Biochemist: The target is a PD(D/E)XK endonuclease domain-containing protein from Natrialbaceae, possibly just one domain of it.

Target sequence: MSSGESTNEKGERNEREAANILGRVYGKGNVDKVDAYSNTDPLGFIDVLAAKDPWPVRFVQVKTNRFPPKQQLEYAATADKFDESVCPEVWVRVDREGWRFYEFVGEPGEWHCYLEMDTCDYEATVEAFREAVGFYGGGT

Starting design, a 68-residue minibinder: EEFKLNLEKAIKIFELLAKAFPSQKENFERLAEKAKELLKNGSTSKEDEEIFEEFLEVLRKIGEKRKQ

A model of the two together, with the target as the first chain:
């Protein structure tokens, strides 16, 4: 599987999985991949958007394997432009380990990993994320 | 230096948010239409920055409503 897959193909697969996870919680009609090739604009941060009133709007950047300090600073500068009505997040798919979910914590350069999977099991990931979303804002 | 916005991506985002937030639907639809005009005619850095600032302002209105 992974050995014959290009970097772009792997990135697209990870973006689809992120959209599917979000769709299991927000509803499929309320999630869309908005990725387009972009290198210089603040909307370039957003690979997947999930939005359903009254839940938080999630702007998700999808990364494969790494979230290095330089990118953390760059993405924080972009994330800081958005109002608190939006949850800018970075989801990192780590090969053979699973997803790491990062939220922006309101200070430049600060990303907090609020959910770290130790399995690539899709259903386990969906359930863990559903639980985390309920903790951060579901219906209460 | 020069501010640029991916207007095709902006249109997609504005249309999705218009669907998601009926209370701000008119504002997001206006942003989407403005972005479509800029894409068609070619935009300046100033115009790109202006529409992005308008977008941030609509997002702020959503945030204010949720705090109530």
């Amino acid at each position: 599987m992974s050995s014959g897959e290009s970097t772009n193909e792997k990135g697209e697969r990870n973006e689809r999985e992120a959209a599917n996870i979000l769709g299991r919680v927000y509803g499929k009609g309320n999630v869309d991949k908005v990725d387009a090739y972009s290198n210089t604009d603040p909307l370039g941060f957003i690979d997947v958007l999930a939005a359903k009133d009254p839940w938080p709007v999630r702007f998700v950047q999808v990364k494969t394997n790494r979230f290095p300090p330089k990118q953390q600073l760059e993405y924080a500068a972009t994330a800081d432009k958005f109002d608190e009505s939006v949850c800018p997040e970075v989801w990192v798919r780590v090969d053979r380990e699973g997803w790491r979910f990062y939220e922006f914590v309101g200070e430049p350069g600060e990303w907090h990993c609020y959910l770290e999977m130790d399995t690539c099991d899709y259903e386990a990931t969906v359930e863990a994320f559903r639980e985390a979303v309920g903790f951060y804002g579901g219906g209460t | 230096e020069e501010f640029k916005l991916n207007l095709e991506k902006a249109i997609k985002i504005f249309e999705l948010l218009a669907k998601a937030f009926p209370s701000q639907k008119e504002n997001f639809e206006r942003l989407a239409e403005k972005a479509k005009e800029l894409l068609k005619n070619g935009s300046t850095s100033k115009e790109d920055e202006e529409i992005f600032e308008e977008f941030l302002e609509v997002l702020r209105k959503i945030g204010e409503k949720r705090k109530q």

Where does it bind?

Structural biologist: The modelled site spans target strands carrying Leu49 and Val57, helical residues such as Pro42 and Leu43, and loops containing Asp53, Trp55 and Glu84. The binder faces it with its first and third helices and adjoining loops. All structures and binding changes here are computed predictions, not observations.

Biochemist: The first trial is Lys67Arg. In the binder's third helix, Lys67 packs against target Glu84 and forms a salt bridge with it. Which ranks higher, variant or starting design?

Structural biologist: The variant is predicted to bind more strongly and becomes the incumbent, the best design so far. Arg67 keeps the bridge, and its broad guanidinium group may pair better with the carboxylate.

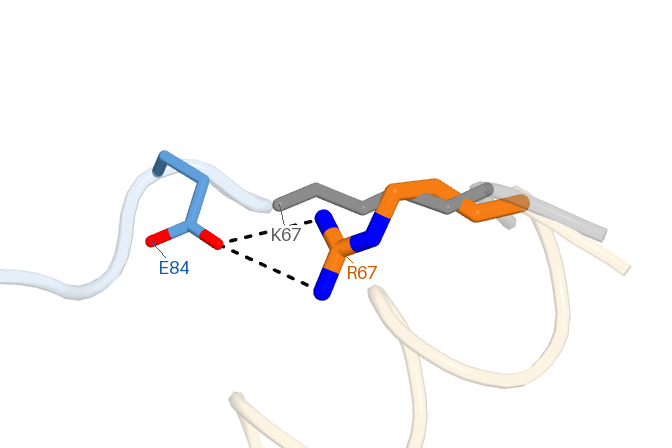
Lys67Arg beside target Glu84, with the old side chain gray, the new one orange and target residues blue. In every panel, a dashed line is a polar contact in that particular model; the discussion ignores those that don't recur across predictions.

Biochemist: How would binding shift with Ala20Ser and Leu56Glu? Ala20 touches target Ala51 and makes a backbone hydrogen bond with Asp53; Leu56 rests on target Phe82.

Structural biologist: It would probably not shift, so the incumbent stays. Ser20 adds hydrogen bonds to target Asn30 and the Ala51 backbone. Glu56 bonds to the backbone of target Asp83 but brings like charges together. Gains and costs may cancel.

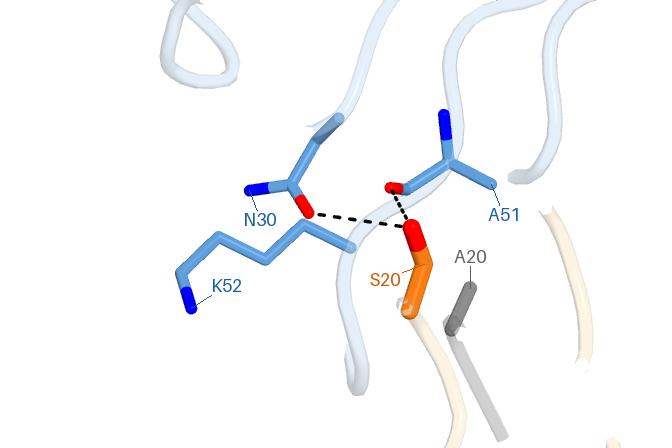
Ala20Ser with target Asn30, Ala51 and Lys52.

Biochemist: Does Ala20Tyr, at that same first-helix position against target Ala51, help or hurt?

Structural biologist: It hurts predicted binding. Tyr20 hydrogen-bonds to target Gly29 and Asp32, but the backbone bond to Asp53 disappears, as do the binder's Lys19 bond to Gly29 and Arg67 salt bridge. The bulky ring may nudge the binder out of place.

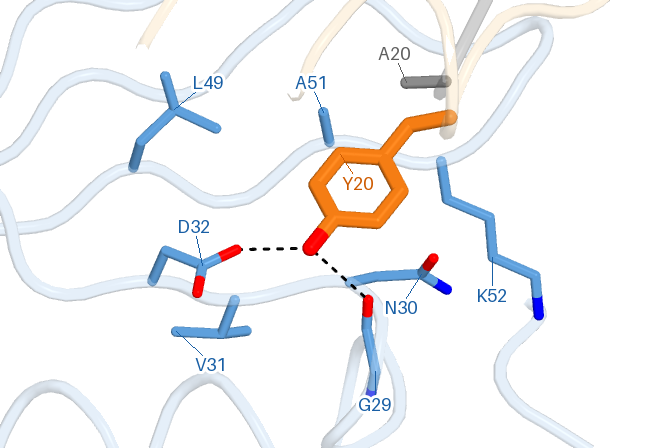
Ala20Tyr with target Gly29, Asn30, Asp32 and Ala51.

Biochemist: Rank Ile13Val with Phe52Arg against the incumbent. Ile13, in the first helix, contacts target Val34, Leu43 and Leu49; Phe52, in the third, contacts Pro42, Leu43, Lys81 and Phe82.

Structural biologist: The incumbent is predicted to bind far more strongly, and the variant has no reliable placement. Valine could leave a gap, and arginine brings charge to a largely nonpolar patch near target Lys81. Either could be responsible.

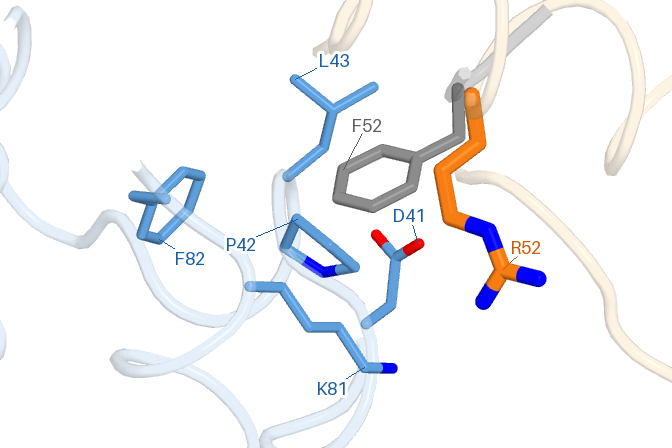
Phe52Arg with target Pro42, Leu43, Lys81 and Phe82.

Biochemist: What would Leu5Lys with Phe21Pro do? Both are in binder loops, Leu5 against target Asp41, Pro42 and Leu43, and Phe21 against Asp53 and Val57.

Structural biologist: Binding would likely weaken greatly, and how the variant sits is uncertain. Replacing a nonpolar contact with a charge, or an aromatic ring with a backbone-constraining proline, could each explain it.

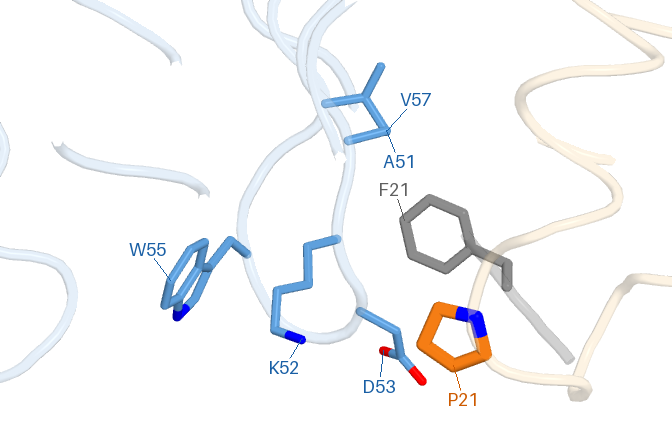
Phe21Pro, laid onto the earlier design's pose, with target Asp53, Trp55 and Val57.

Biochemist: Does Phe52His alone help or hurt, at the ring lying against target Pro42, Leu43, Lys81 and Phe82?

Structural biologist: It hurts, by prediction. His52 only grazes Pro42 and Leu43, and binder Ala20 loses its backbone bond. A smaller, more polar ring seems unable to fill this patch.

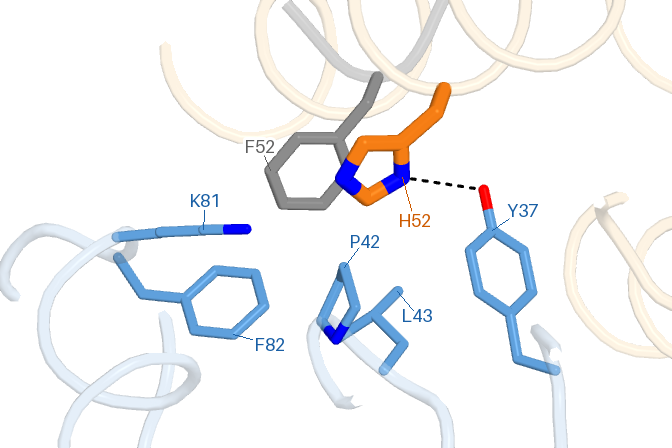
Phe52His with target Pro42, Leu43, Lys81 and Phe82.

Biochemist: Leu17, in the binder's first helix, leans on target Val57. How does Leu17Gln rank?

Structural biologist: Far below the incumbent in predicted binding, with no convincing bound arrangement. An amide against this hydrophobic strand surface would probably shed water without finding replacement hydrogen bonds.

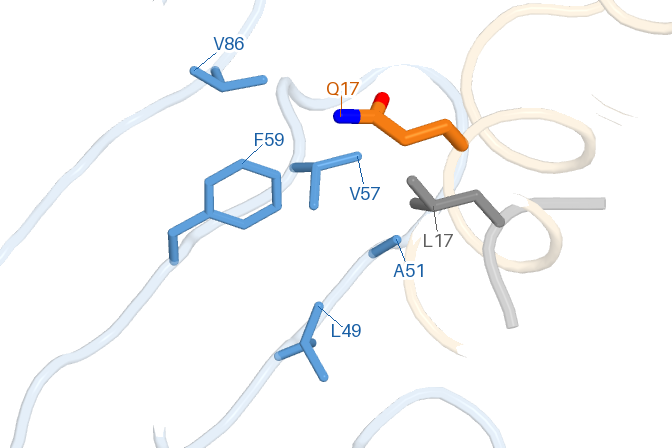
Leu17Gln with target Leu49, Val57 and Phe59.

Biochemist: How would binding respond to Asn6Arg with Phe21Gln? Asn6, in the opening loop, hydrogen-bonds through its backbone to target Asp41; Phe21 meets Asp53 and Val57.

Structural biologist: It would likely weaken sharply. Arg6 forms a salt bridge with Asp41, but binder Phe3 and Leu5 leave target Pro42, Leu5 also leaves Leu43, and Gln21 keeps only Val57. Lost packing probably outweighs the bridge, though neither edit can be singled out.

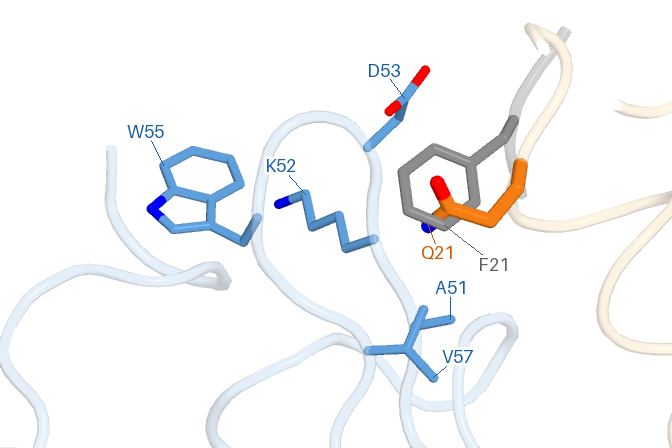
Phe21Gln with target Asp53, Trp55 and Val57.

Biochemist: Leu59, in the third helix, contacts target Val86 and makes a backbone hydrogen bond to Ser85. Is Leu59Asn a help or a hindrance?

Structural biologist: A predicted hindrance. Asn59 adds hydrogen bonds to target Asp83 and Ser85 but gives up Val86. Polar bonds that compete with water apparently do not repay the hydrophobic contact.

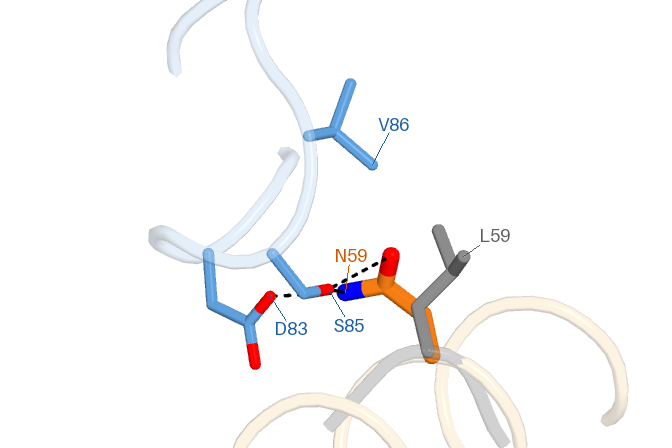
Leu59Asn with target Asp83, Ser85 and Val86.

Biochemist: Rank Asn6Ser, at the residue whose backbone bonds to target Asp41, against the incumbent.

Structural biologist: They look equivalent in the predictions, so the incumbent stays. Binder Ile13 loses touch with target Val34, but Ser6 preserves the backbone bond, which evidently does not require asparagine.

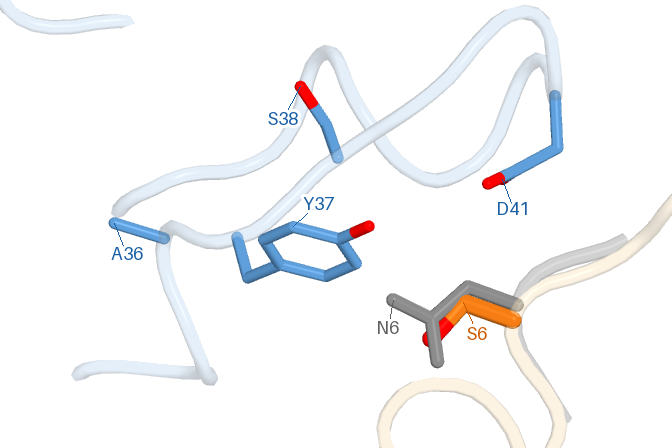
Asn6Ser with target Tyr37, Ser38 and Asp41.

Biochemist: How would binding change with Phe21Tyr, at the ring touching target Asp53 and Val57?

Structural biologist: It would probably strengthen, and this becomes the incumbent. Tyr21 keeps those contacts, reaches target Ala51 and Lys52, and hydrogen-bonds to the backbone of Trp55 and Val57. Binder residues 19, 20 and 66 lose hydrogen bonds, but adding a well-placed hydroxyl while retaining the ring seems worth more.

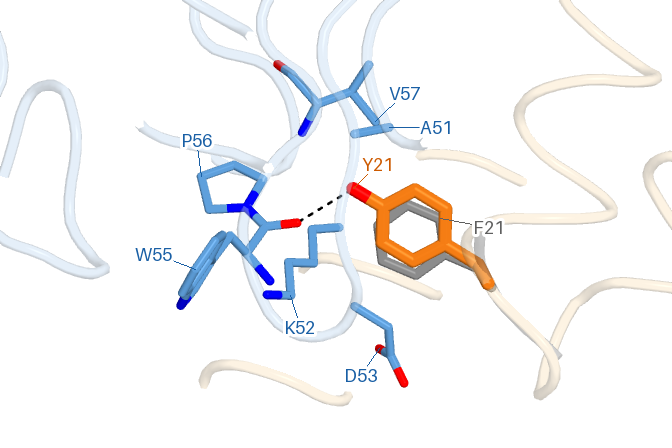
Phe21Tyr with target Ala51, Asp53, Trp55 and Val57.

Biochemist: Does Arg67Lys help or hurt on this background? Arg67 forms a salt bridge with target Glu84.

Structural biologist: It hurts in the model. Lys67 still makes the bridge, so the contacts do not explain the difference, but the preference for arginine agrees with the first trial.

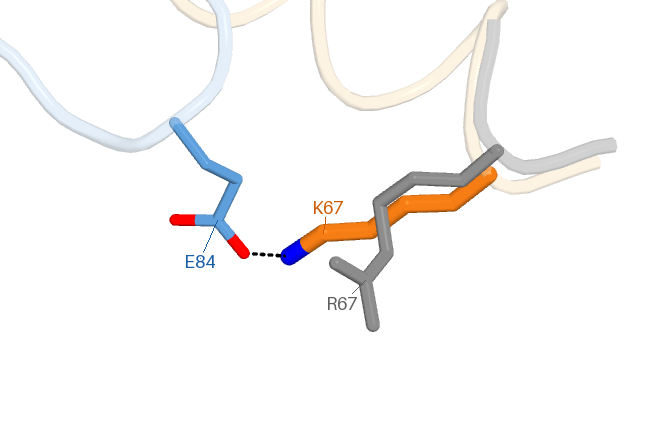
Arg67Lys beside target Glu84.

Biochemist: Where does Lys65Glu with Arg66Met rank? Both are in the third helix; Lys65 has no lasting target contact, and Arg66 lies on target Pro56.

Structural biologist: The variant appears stronger in the prediction and becomes the incumbent. Met66 covers target Trp55 as well as Pro56, while Glu65 makes no steady contact. A flexible nonpolar chain plausibly suits those rings, but the credit belongs to the pair of edits.

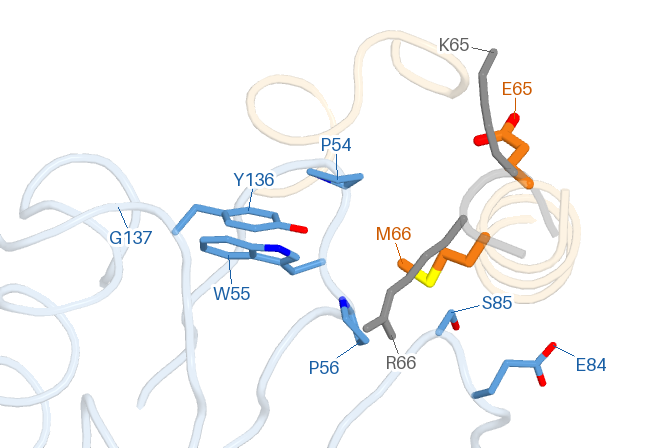
Arg66Met and Lys65Glu with target Trp55, Pro56 and Glu84.

Biochemist: What shift would Lys4His with Met66Leu bring? Lys4 brushes target Thr40 and Asp41, and Met66 lies across Trp55 and Pro56.

Structural biologist: Binding would likely weaken. His4 remains marginal, while Leu66 trades target Trp55 for Pro54. Branched leucine may lack methionine's reach, although His4 could contribute.

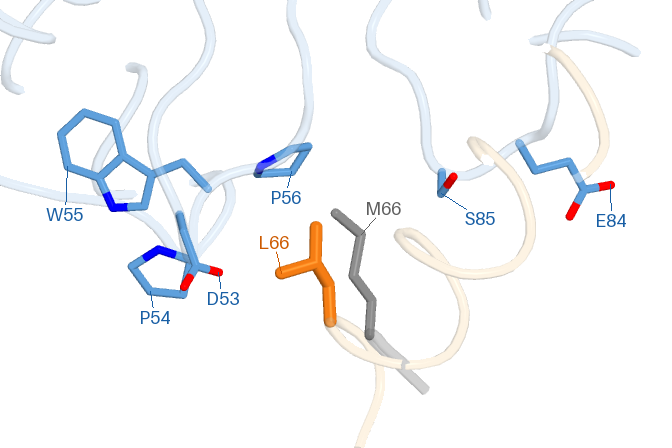
Met66Leu with target Pro54, Trp55 and Pro56.

Biochemist: Do Glu1Gln and Asn6Asp together help or hurt? Glu1 has no persistent target contact; Asn6 has its backbone bond to target Asp41.

Structural biologist: They are predicted to hurt. Gln1 stays uninvolved, and Asp6 loses the bond, only skimming target Tyr37 and Ser38. Repulsion from Asp41 would fit, given that neutral serine is tolerated, but Asn6Asp is not isolated here.

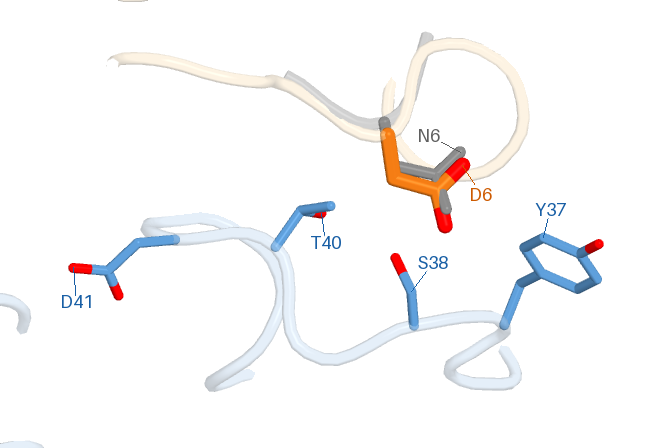
Asn6Asp with target Tyr37, Ser38 and Asp41.

Biochemist: Rank Leu5Ala against the incumbent, whose Leu5 sits on target Pro42 and Leu43.

Structural biologist: The incumbent is expected to bind more strongly. Ala5 merely brushes target Asp41, and binder Met66 loses Trp55. A methyl group is probably too short to cover the patch.

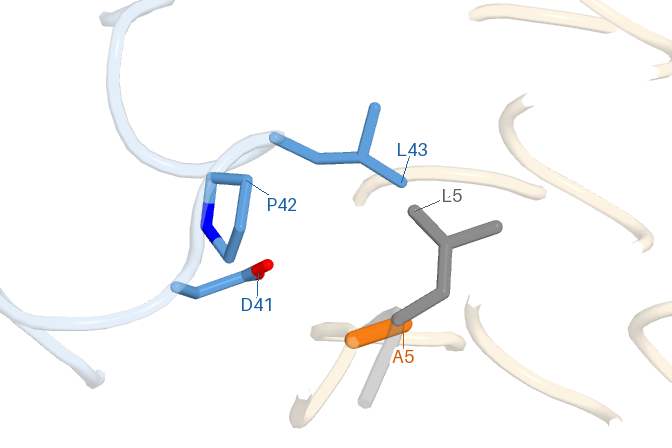
Leu5Ala with target Asp41, Pro42 and Leu43.

Biochemist: And how would binding move with Leu5Met and Glu64Pro? Leu5 covers target Pro42 and Leu43; Glu64, in the third helix, has no regular target contact.

Structural biologist: It would likely weaken a great deal. Met5 retains both contacts and binder Arg60 gains a salt bridge to target Asp83, but Met66 comes off Trp55 and Pro56. Proline may disrupt the helix supporting Met66, though a cost from Met5 cannot be excluded.

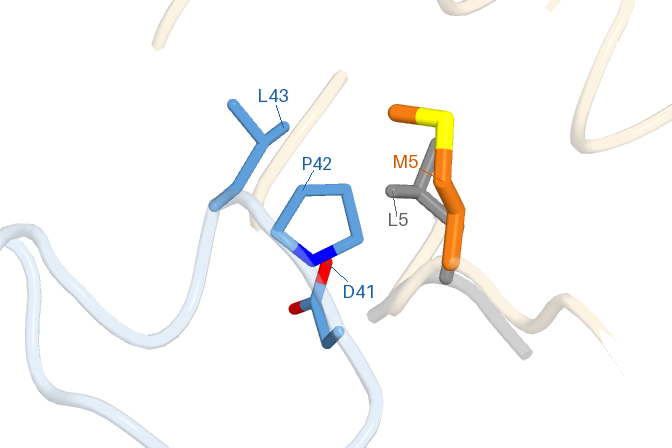
Leu5Met with target Asp41, Pro42 and Leu43.

Biochemist: Which design is best overall?

Structural biologist: The one carrying Phe21Tyr, Lys65Glu, Arg66Met and Lys67Arg. It is predicted to bind far more strongly than the starting design, with a confidently modelled interface.

Final sequence: EEFKLNLEKAIKIFELLAKAYPSQKENFERLAEKAKELLKNGSTSKEDEEIFEEFLEVLRKIGEEMRQ

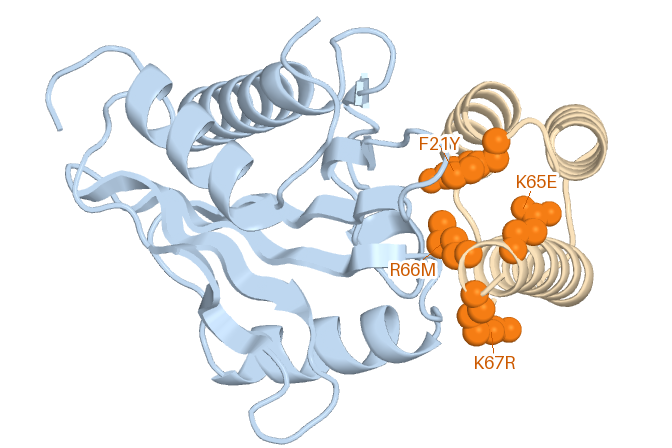
The whole final complex, with the target pale blue, the binder pale orange and side chains that differ from the start as orange spheres.

Biochemist: So what does this target want from a binder?

Structural biologist: The predictions favor a hydrophobic centre: binder Leu5 and Phe52 over target Pro42 and Leu43, Leu17 on Leu49 and Val57, and Leu59 on Phe82 and Val86. Ile13 belongs to that surface too, though it never changes alone. Binder Lys9 and Lys12, never edited, add hydrogen bonds to the target backbone.

Around the centre, the predictions favor tyrosine at binder position 21, combining packing with bonds to the target backbone, and arginine at 67 facing target Glu84. Methionine at 66, accompanied by Glu65, appears to suit target Trp55 and Pro56. Position 20 seems to need something small, and position 6 accepts asparagine or serine.

They argue against smaller or polar replacements in the hydrophobic centre, even ones that add hydrogen bonds, and against bulk at position 20. More tentatively, since these come from paired edits, they disfavor charge at position 6 and proline in the third helix.